Student: The target is a NUDIX domain-containing protein from Chloroflexota, and the binder is an 85-residue minibinder. The target's sequence is: MEKHYYQDSYFQLVGDESRAYFLRTHNGVLCVPLTDSGLVIFIVEPSPAMGVDILTLPGGGINPQEDLQTAANRELQEEIGYFANQLDYLGVVRPWIKYLDSAVHLYLARHLMPSKLHGDELHEIRTQLVPLADFQRLIERGELMDATTISALFLARQFLLTT
The starting binder's sequence is: GRLSPEEQAMRVLSDRLERLAAAVREILEELRDDAENGRDGEGRYTIRERFEILKVVAAIAVPMIVAQARRVYRRAAAEQRRRNQ

Predicted structure:
């Protein structure tokens, strides 16, 4: 039986006799937004830890009772100002799987149409377009370092190769 | 009065850190009680293993609380900007 030692609107610290202790947070979505010309739209944001800007993909937490595809398109519209007319499910990753109960659902987002939603952004969101074919080069140069982003890009490439 | 974005974030950070500390203390009391009553090794994990897991989980929880306080700040600041337009 789970015991919730800590709980707020973001995460829980949970104990279970068979699993000891772990954290639980909202599940999320992350999208690989691919233009018709084969460019991925990355988010560019500063990283205090790295001391440089980093590349990530649009995504975020799933709201209560929100289905996955709705969440994916909401985040795309909030973060990069596009609606995807085609979403293909790529799978799920679980960051910090040893200690964190949280699933990030991955989507390939294609047939992008301009459509902006206002979110909670404090300032203009910066983006960078990079050919999907070049993403491994970004990894080799240390320009792409986020594990979930890298996983999503490899899964997107595999999806496109088999369909 | 209405709190500034900074004050809202500081209140969230302080409140959640205090609640996390209380949760950790509760777990530590349970582990101590199990040790005093000879209940080590009855489950999947020993008392030592549970303590090691707790240390990692607690260490991870702190930056999660910090990140949430930063989100509270960002939302409050964006709302303040809209009201000032």
């Amino acid at each position: 039986m789970e015991k919730h030692y800590y709980q707020d609107s973001y995460f829980q610290l949970v104990g279970d006799e068979s699993r000891a202790y772990f954290l639980r947070t909202h599940n999320g979505v992350l999208c690989v937004p691919l233009t018709d010309s084969g460019l991925v739209i990355f988010i560019v944001e500063p990283s205090p830890a790295m001391g440089v800007d980093i590349l990530t993909l649009p995504g975020g937490g799933i709201n209560p009772q929100e289905d996955l595809q709705t969440a994916a398109n909401r985040e795309l519209q909030e973060e990069i100002g596009y609606f995807a007319n085609q979403l293909d499910y790529l799978g799920v990753v679980r960051p910090w799987i040893k200690y964190l109960d949280s699933a990030v659902h991955l989507y390939l987002a294609r047939h992008l149409m301009p459509s902006k939603l206002h979110g909670d952004e404090l300032h203009e969101i910066r983006t960078q377009l990079v050919p999907l074919a070049d993403f491994q080069r970004l990894i080799e140069r240390g320009e792409l370092m986020d594990a979930t982003t890298i996983s999503a890009l490899f899964l997107a490439r595999q999806f496109l190769l088999t369909t | 009065g209405r709190l500034s974005p900074e004050e809202q974030a500081m209140r969230v950070l302080s409140d959640r850190l205090e609640r996390l500390a209380a949760a950790v203390r509760e777990i530590l009391e349970e582990l101590r009680d199990d040790a005093e009553n000879g209940r080590d090794g009855e489950g999947r994990y020993t008392i030592r293993e549970r303590f090691e897991i707790l240390k990692v989980v607690a260490a991870i929880a702190v930056p999660m609380i910090v990140a949430q306080a930063r989100r509270v700040y960002r939302r409050a600041a964006a709302e303040q900007r809209r009201r000032n337009q």
How does this design sit on the target?

Tutor: First, a caution: every structure and binding effect discussed here is computed, not observed in an experiment. In the model, two binder helices lie across target strands and nearby loops. On helix 1, binder R16 pairs with target D8, E26 and E30 pair with target K3, and L20, A23 and I27 rest on target tyrosines Y5, Y6 and Y21. On helix 2, I53, L54, V57, I60, A61, M64 and I65 form a mostly nonpolar stripe over target Y21, L23, F11 and their neighbours. Binder Y45, in the loop between the helices, covers target R19 and A20. Each trial changes the working design, which is replaced only when an edit is predicted to improve on it.

Student: Trial 1 is R74A/R81Q. Binder R74, late in helix 2, rests against target L122, and R81, further along, just reaches it. Is the R74A/R81Q variant predicted to be the better binder here?

Tutor: No, it is predicted comparable, so the working design stays. A74 still meets target L122, while Q81 has no lasting contact. The likely reason is that these long, charged side chains add little at this edge.

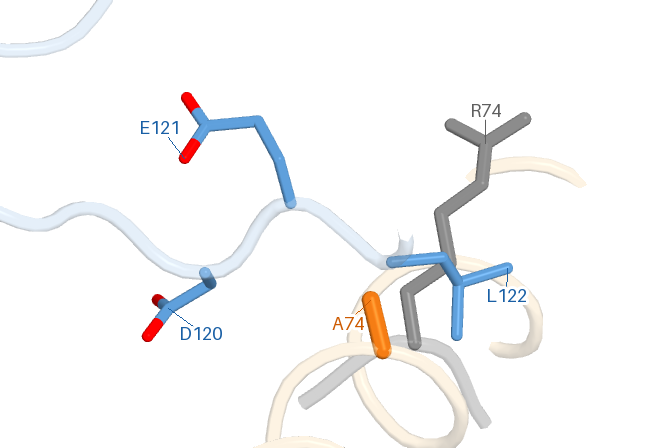
Close-up of R74A near target D120, E121 and L122, with the old side chain gray, the new one orange and the target's residues blue. The close-ups each come from a single predicted structure, whose polar contacts are dashed; the text counts only contacts that most of the models share.

Student: Trial 2 is L20A. Binder L20, on helix 1, lies against target Y6. Can L20A be regarded as beneficial for engagement of the target?

Tutor: No, it is predicted to be detrimental, and the working design is kept. A20 still touches target Y6, but binder A61 loses its contact with target L23. The smaller alanine probably covers less nonpolar surface than leucine did.

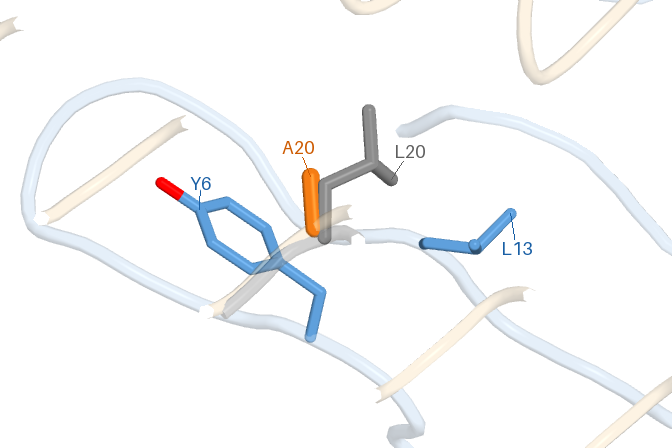
Close-up of L20A beside target Y6 and L13.

Student: Trial 3 is R50H. Binder R50 sits early in helix 2, against target Y21. If the R50H variant were made, would it lose grip on the target?

Tutor: Yes, its grip is predicted to loosen, so R50 remains. Yet H50 touches both A20 and Y21 of the target and gains a hydrogen bond to Y21. The contacts don't explain this result; it shows that an added hydrogen bond need not mean stronger predicted binding.

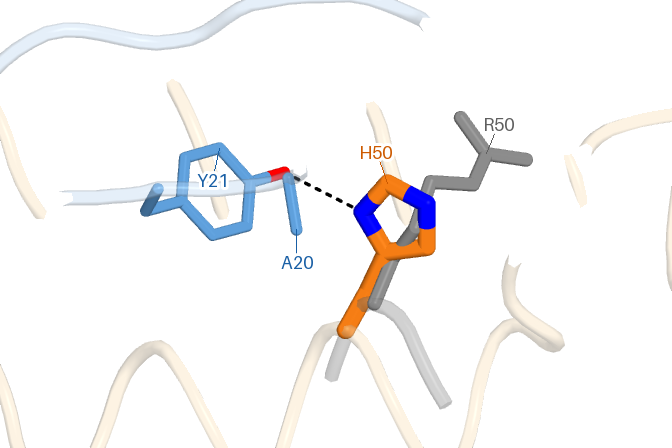
Close-up of R50H beside target A20 and Y21.

Student: Trial 4 is I60Y/Y73V. Binder I60, in the middle of helix 2, nestles among target L23, W96 and Y99, while Y73 touches target L122. Is it correct to say that the I60Y/Y73V variant outperforms the working design in binding the target?

Tutor: Incorrect; it is predicted to underperform, and neither edit is carried forward. Y60 keeps only target W96, and V73 has no steady target contact. Nearby, binder A61 loses target L23 and M64 loses target T25. Tyrosine's bulk may suit the I60 site poorly, but the two edits came together, so the blame can't be divided.

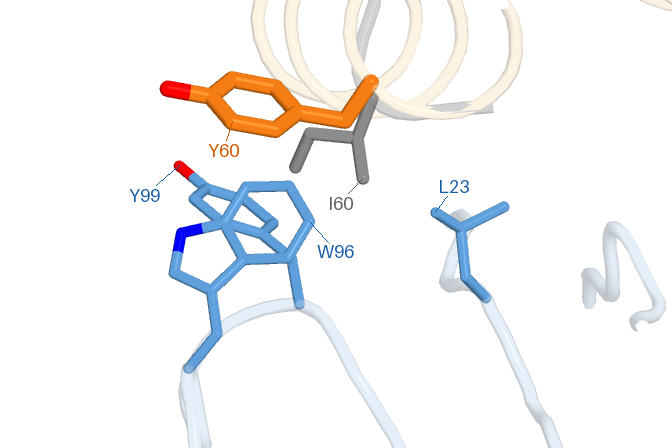
Close-up of I60Y beside target L23, W96 and Y99.

Student: Trial 5 is E26F/R44K. Binder E26, on helix 1, forms a salt bridge with target K3 and lies against target Y5. R44, in the loop, only grazes target S18. Is the E26F/R44K variant predicted to be the better binder?

Tutor: No, it is predicted worse, so the working design is unchanged. F26 still touches target K3 and Y5, but an uncharged ring can't form the salt bridge. That loss is a plausible cause. K44 makes only slight contact with target E17 and S18, though its share of the effect isn't tested separately.

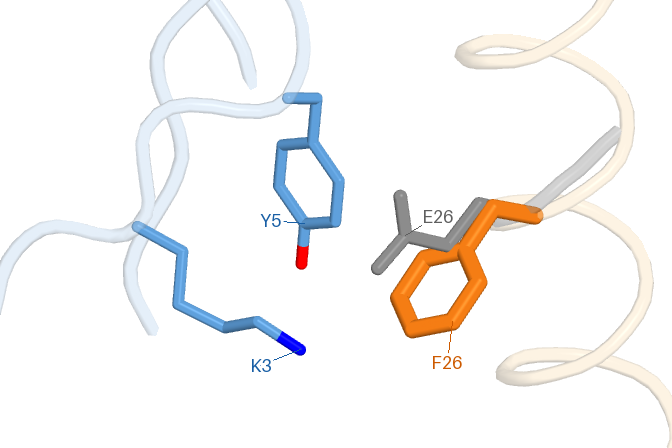
Close-up of E26F beside target K3 and Y5.

Student: Trial 6 is M64F. Binder M64, on helix 2, touches target Y10, F11 and T25. Can M64F be regarded as beneficial?

Tutor: No, it is predicted to be inconsequential, and M64 stays. F64 keeps all those neighbours and adds target L23. Both side chains are large and nonpolar, which probably explains why the site accepts either.

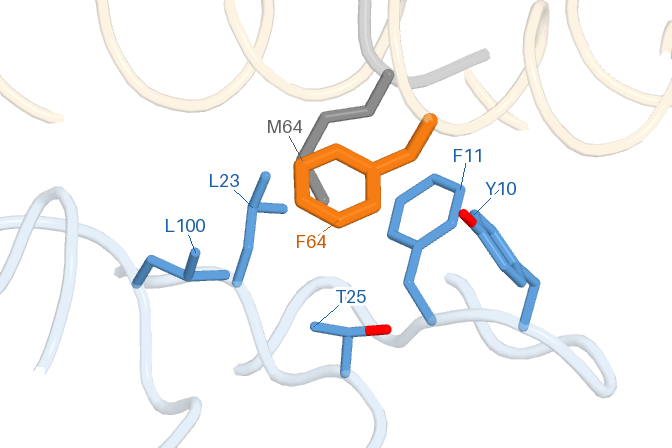
Close-up of M64F among target Y10, F11, L23, T25 and L100.

Student: Trial 7 is I27V/R75N. Binder I27, on helix 1, lies against target Y5 and Y21; R75, late in helix 2, forms a salt bridge with target D120. If this variant were made, would it lose grip on the target?

Tutor: Yes, its grip is predicted to loosen, so both edits are dropped. V27 still reaches both tyrosines, though it is slightly smaller than isoleucine. N75 has no steady target contact, and, being uncharged, can't replace the salt bridge. Either change could contribute; this trial can't separate them.

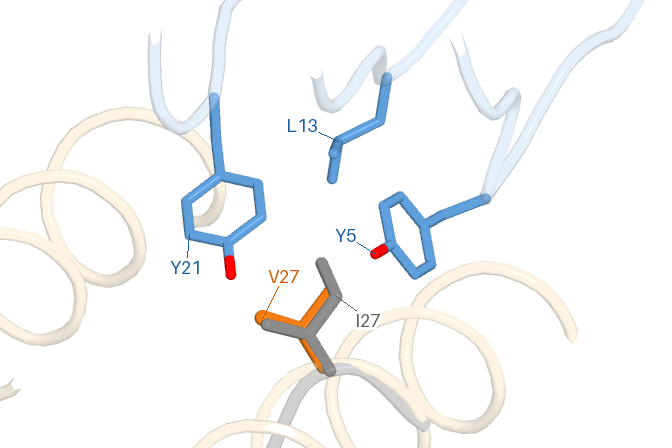
Close-up of I27V beside target Y5, L13 and Y21.

Student: Trial 8 is R16K/R74E. Binder R16, on helix 1, both lies against target D8 and forms a salt bridge with it. R74 again starts out touching target L122. Does the R16K/R74E variant outperform the working design?

Tutor: Incorrect; its predicted performance is on par, and the working design stands. K16 keeps the salt bridge, as another positively charged residue can. E74 comes near target E121, a like charge, and gives up L122. Binder Q68 gains a hydrogen bond to target D8. Small gains and losses may cancel here.

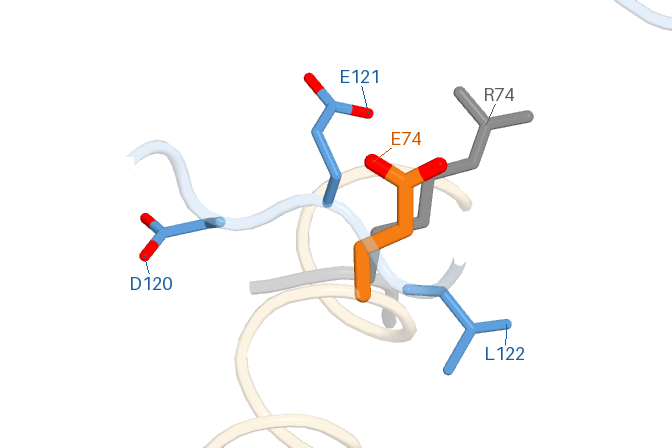
Close-up of R74E near target D120, E121 and L122.

Student: Trial 9 is R19I/I65Y. Binder R19, on helix 1, covers target Y6 and hydrogen-bonds to the backbone of target Q7. I65, on helix 2, touches target F11. Is the R19I/I65Y variant predicted to be the better binder?

Tutor: No, it is predicted far worse, so the working design remains. The model no longer places the binder reliably, so there are no new contacts worth reading. Isoleucine can't supply the hydrogen bond that R19's side chain makes, which may matter, but I65Y changes the nonpolar stripe at the same time. The damage belongs to the pair.

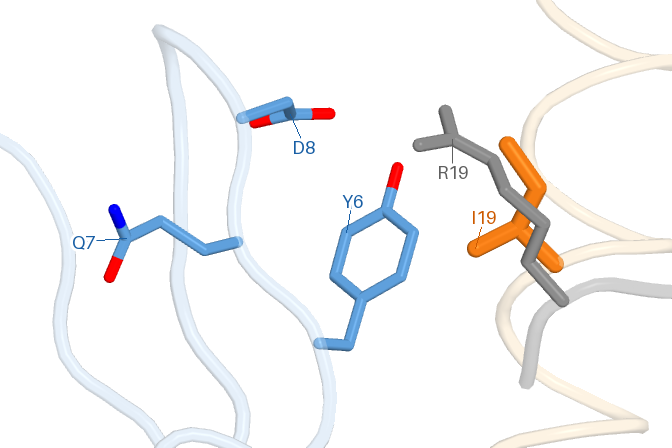
Close-up of R19I beside target Y6, Q7 and D8.

Student: Trial 10 is P63G. Binder P63 lies within helix 2 and has no steady contact with the target. Can P63G be regarded as beneficial for engagement of the target?

Tutor: Yes, it is predicted to be beneficial, and P63G joins the working design. G63 doesn't touch the target either, and binder R74 even loses its contact with target L122. So the contacts don't explain the gain. One possibility is that removing proline, which fits poorly inside a helix, helps the binder hold its shape.

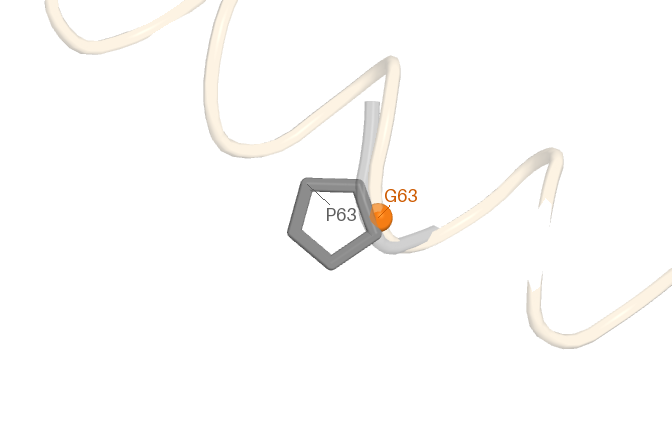
Close-up of P63G on the binder, with no target residue close enough to be drawn.

Student: Trial 11, now built on P63G, is R16Y/A23F. Binder R16 has its salt bridge with target D8, and A23, also on helix 1, sits against target Y5 and Y6. Would this variant lose grip on the target?

Tutor: Yes, its grip is predicted to loosen greatly, so the P63G design is kept. Again the binder has no dependable placement in the model. Tyrosine lacks arginine's positive charge, and phenylalanine is far larger than alanine; either could be harmful, and the trial doesn't say which.

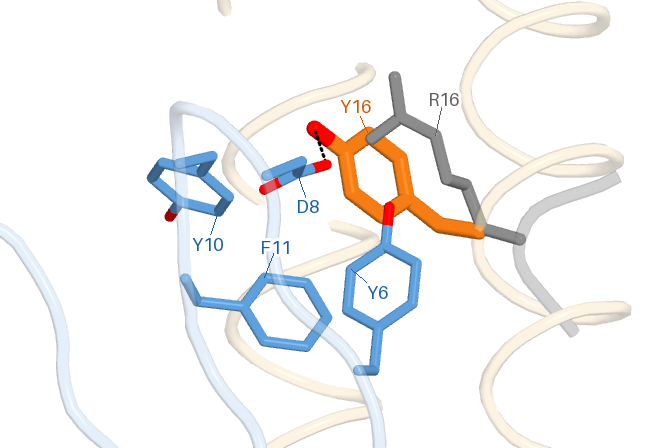
Close-up of R16Y near target Y6, D8, Y10 and F11.

Student: Trial 12 is A61L. Binder A61, on helix 2, fits against target F11 and L23. Is it correct to say that the A61L variant outperforms the working design?

Tutor: Incorrect; it is predicted to underperform, and A61 stays. L61 adds target Y6 to its contacts, and M64 gains target L23. But binder A23 loses target Y6, M64 loses T25 and I65 loses F11. The larger side chain probably crowds a close-fitting spot, gaining contact locally while disturbing its neighbours.

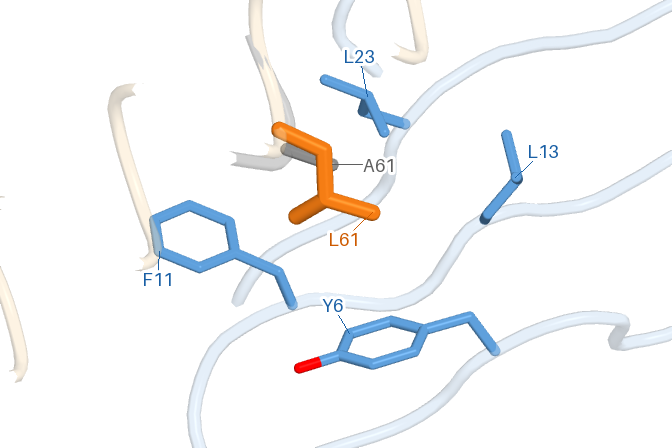
Close-up of A61L beside target Y6, F11, L13 and L23.

Student: Trial 13 is L54W. Binder L54, on helix 2, rests against target Y21. Is the L54W variant predicted to be the better binder here?

Tutor: No, it is predicted worse, so the working design doesn't change. W54 still meets target Y21. Binder V57 also reaches Y21, R74 touches target L122, and R81 hydrogen-bonds to that residue's backbone. Against this, A23 loses target Y6 and A61 loses L23. Tryptophan's size may shift the helices away from a better fit.

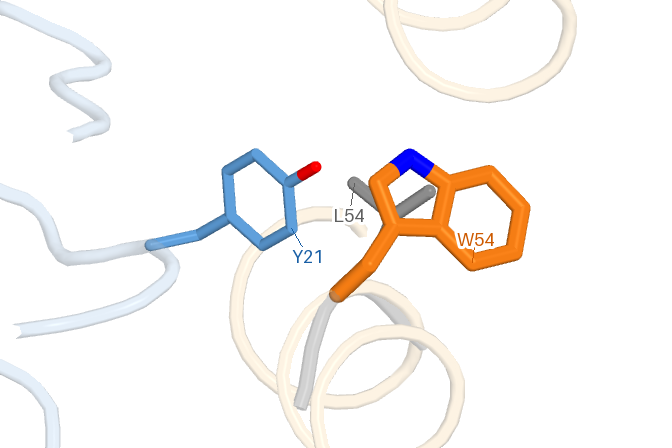
Close-up of L54W beside target Y21.

Student: Trial 14 is E42P. Binder E42 is in the loop between the helices and has no steady target contact. Can E42P be regarded as beneficial?

Tutor: No, it is predicted to be inconsequential, and E42 is retained. P42 does touch target E17, but a contact between a small nonpolar residue and a charged one probably adds little.

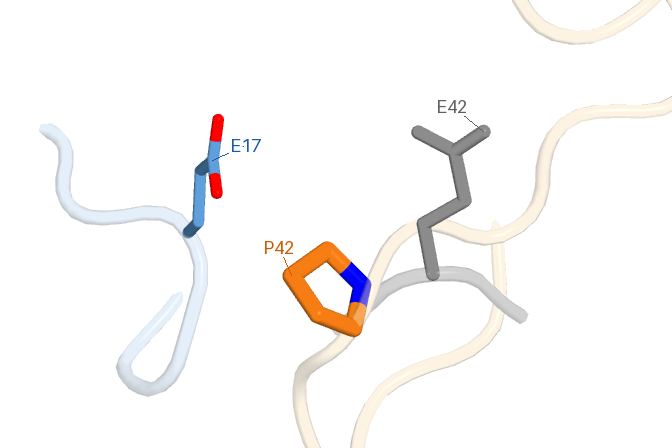
Close-up of E42P beside target E17.

Student: Trial 15 is I60V/A61F. Binder I60 touches target L23, W96 and Y99; its neighbour A61 touches target F11 and L23. If this variant were made, would its grip loosen?

Tutor: Yes, and by a large margin, according to the prediction, so neither edit is kept. V60 loses target Y99. F61 reaches Y6, F11, L13 and L23, and M64 gains L23, yet R16 no longer rests against D8, V57 loses L13 and M64 loses T25. Excess bulk at position 61 is a likely contributor, in line with A61L, but I60V may add to the harm.

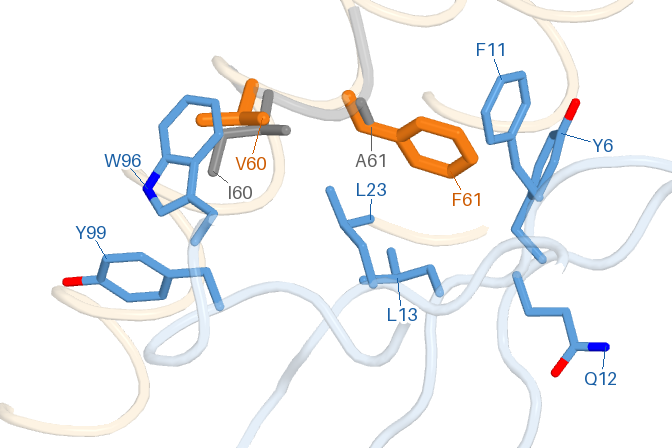
Close-up of I60V/A61F among target Y6, F11, Q12, L13, L23, W96 and Y99.

Student: Trial 16 is E18R/K55L. Binder E18 is on helix 1 and K55 on helix 2, and neither has a steady target contact. Does this variant outperform the working design?

Tutor: Correct; it is predicted to outperform it, and both edits are carried forward. R18 and L55 still don't touch the target, though binder R74 regains target L122. That contact looks too minor to explain the gain, given that R74A/R81Q changed little. The credit stays with the pair.

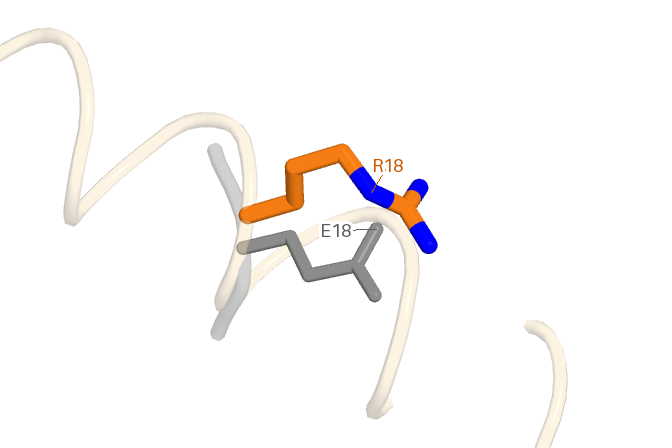
Close-up of E18R on the binder, with no target residue close enough to be drawn.

Student: So which design finishes as the overall best?

Tutor: The one carrying P63G/E18R/K55L, which is predicted to be far better than the start. Its sequence is: GRLSPEEQAMRVLSDRLRRLAAAVREILEELRDDAENGRDGEGRYTIRERFEILLVVAAIAVGMIVAQARRVYRRAAAEQRRRNQ

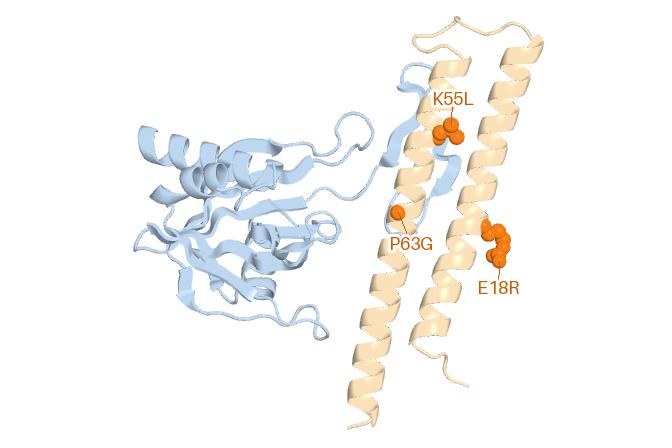
The whole final complex, with the target pale blue, the binder pale orange and the side chains that differ from the start shown as orange spheres.

Student: What does this target want from a binder, then?

Tutor: The predictions favor a nonpolar stripe on helix 2 facing target Y21, L23, F11, W96 and Y99. Keep leucine at 54 and a small alanine at 61, where larger residues fare worse. Isoleucine looks suitable at 60, though both trials there include a second edit. Position 64 accepts methionine or phenylalanine.

On helix 1, leucine at 20 is favored over alanine against target Y6. Charge should match the target: a positive residue at 16 faces D8, with lysine tolerated alongside R74E, and a negative one at 26 faces K3. Keeping R19, A23 and I27 is prudent, but their edits were all paired, so the evidence is less certain. R50 is favored over histidine, for reasons the contacts don't reveal.

The edge near target L122 is forgiving: changes at R74 cost little. The salt bridge from R75 to target D120 is absent from the final model, so it doesn't appear essential.

Avoid judging an edit by the contacts it adds, since A61L and L54W both gain some and are still predicted worse. And don't neglect residues away from the target: every edit carried forward is at such a position.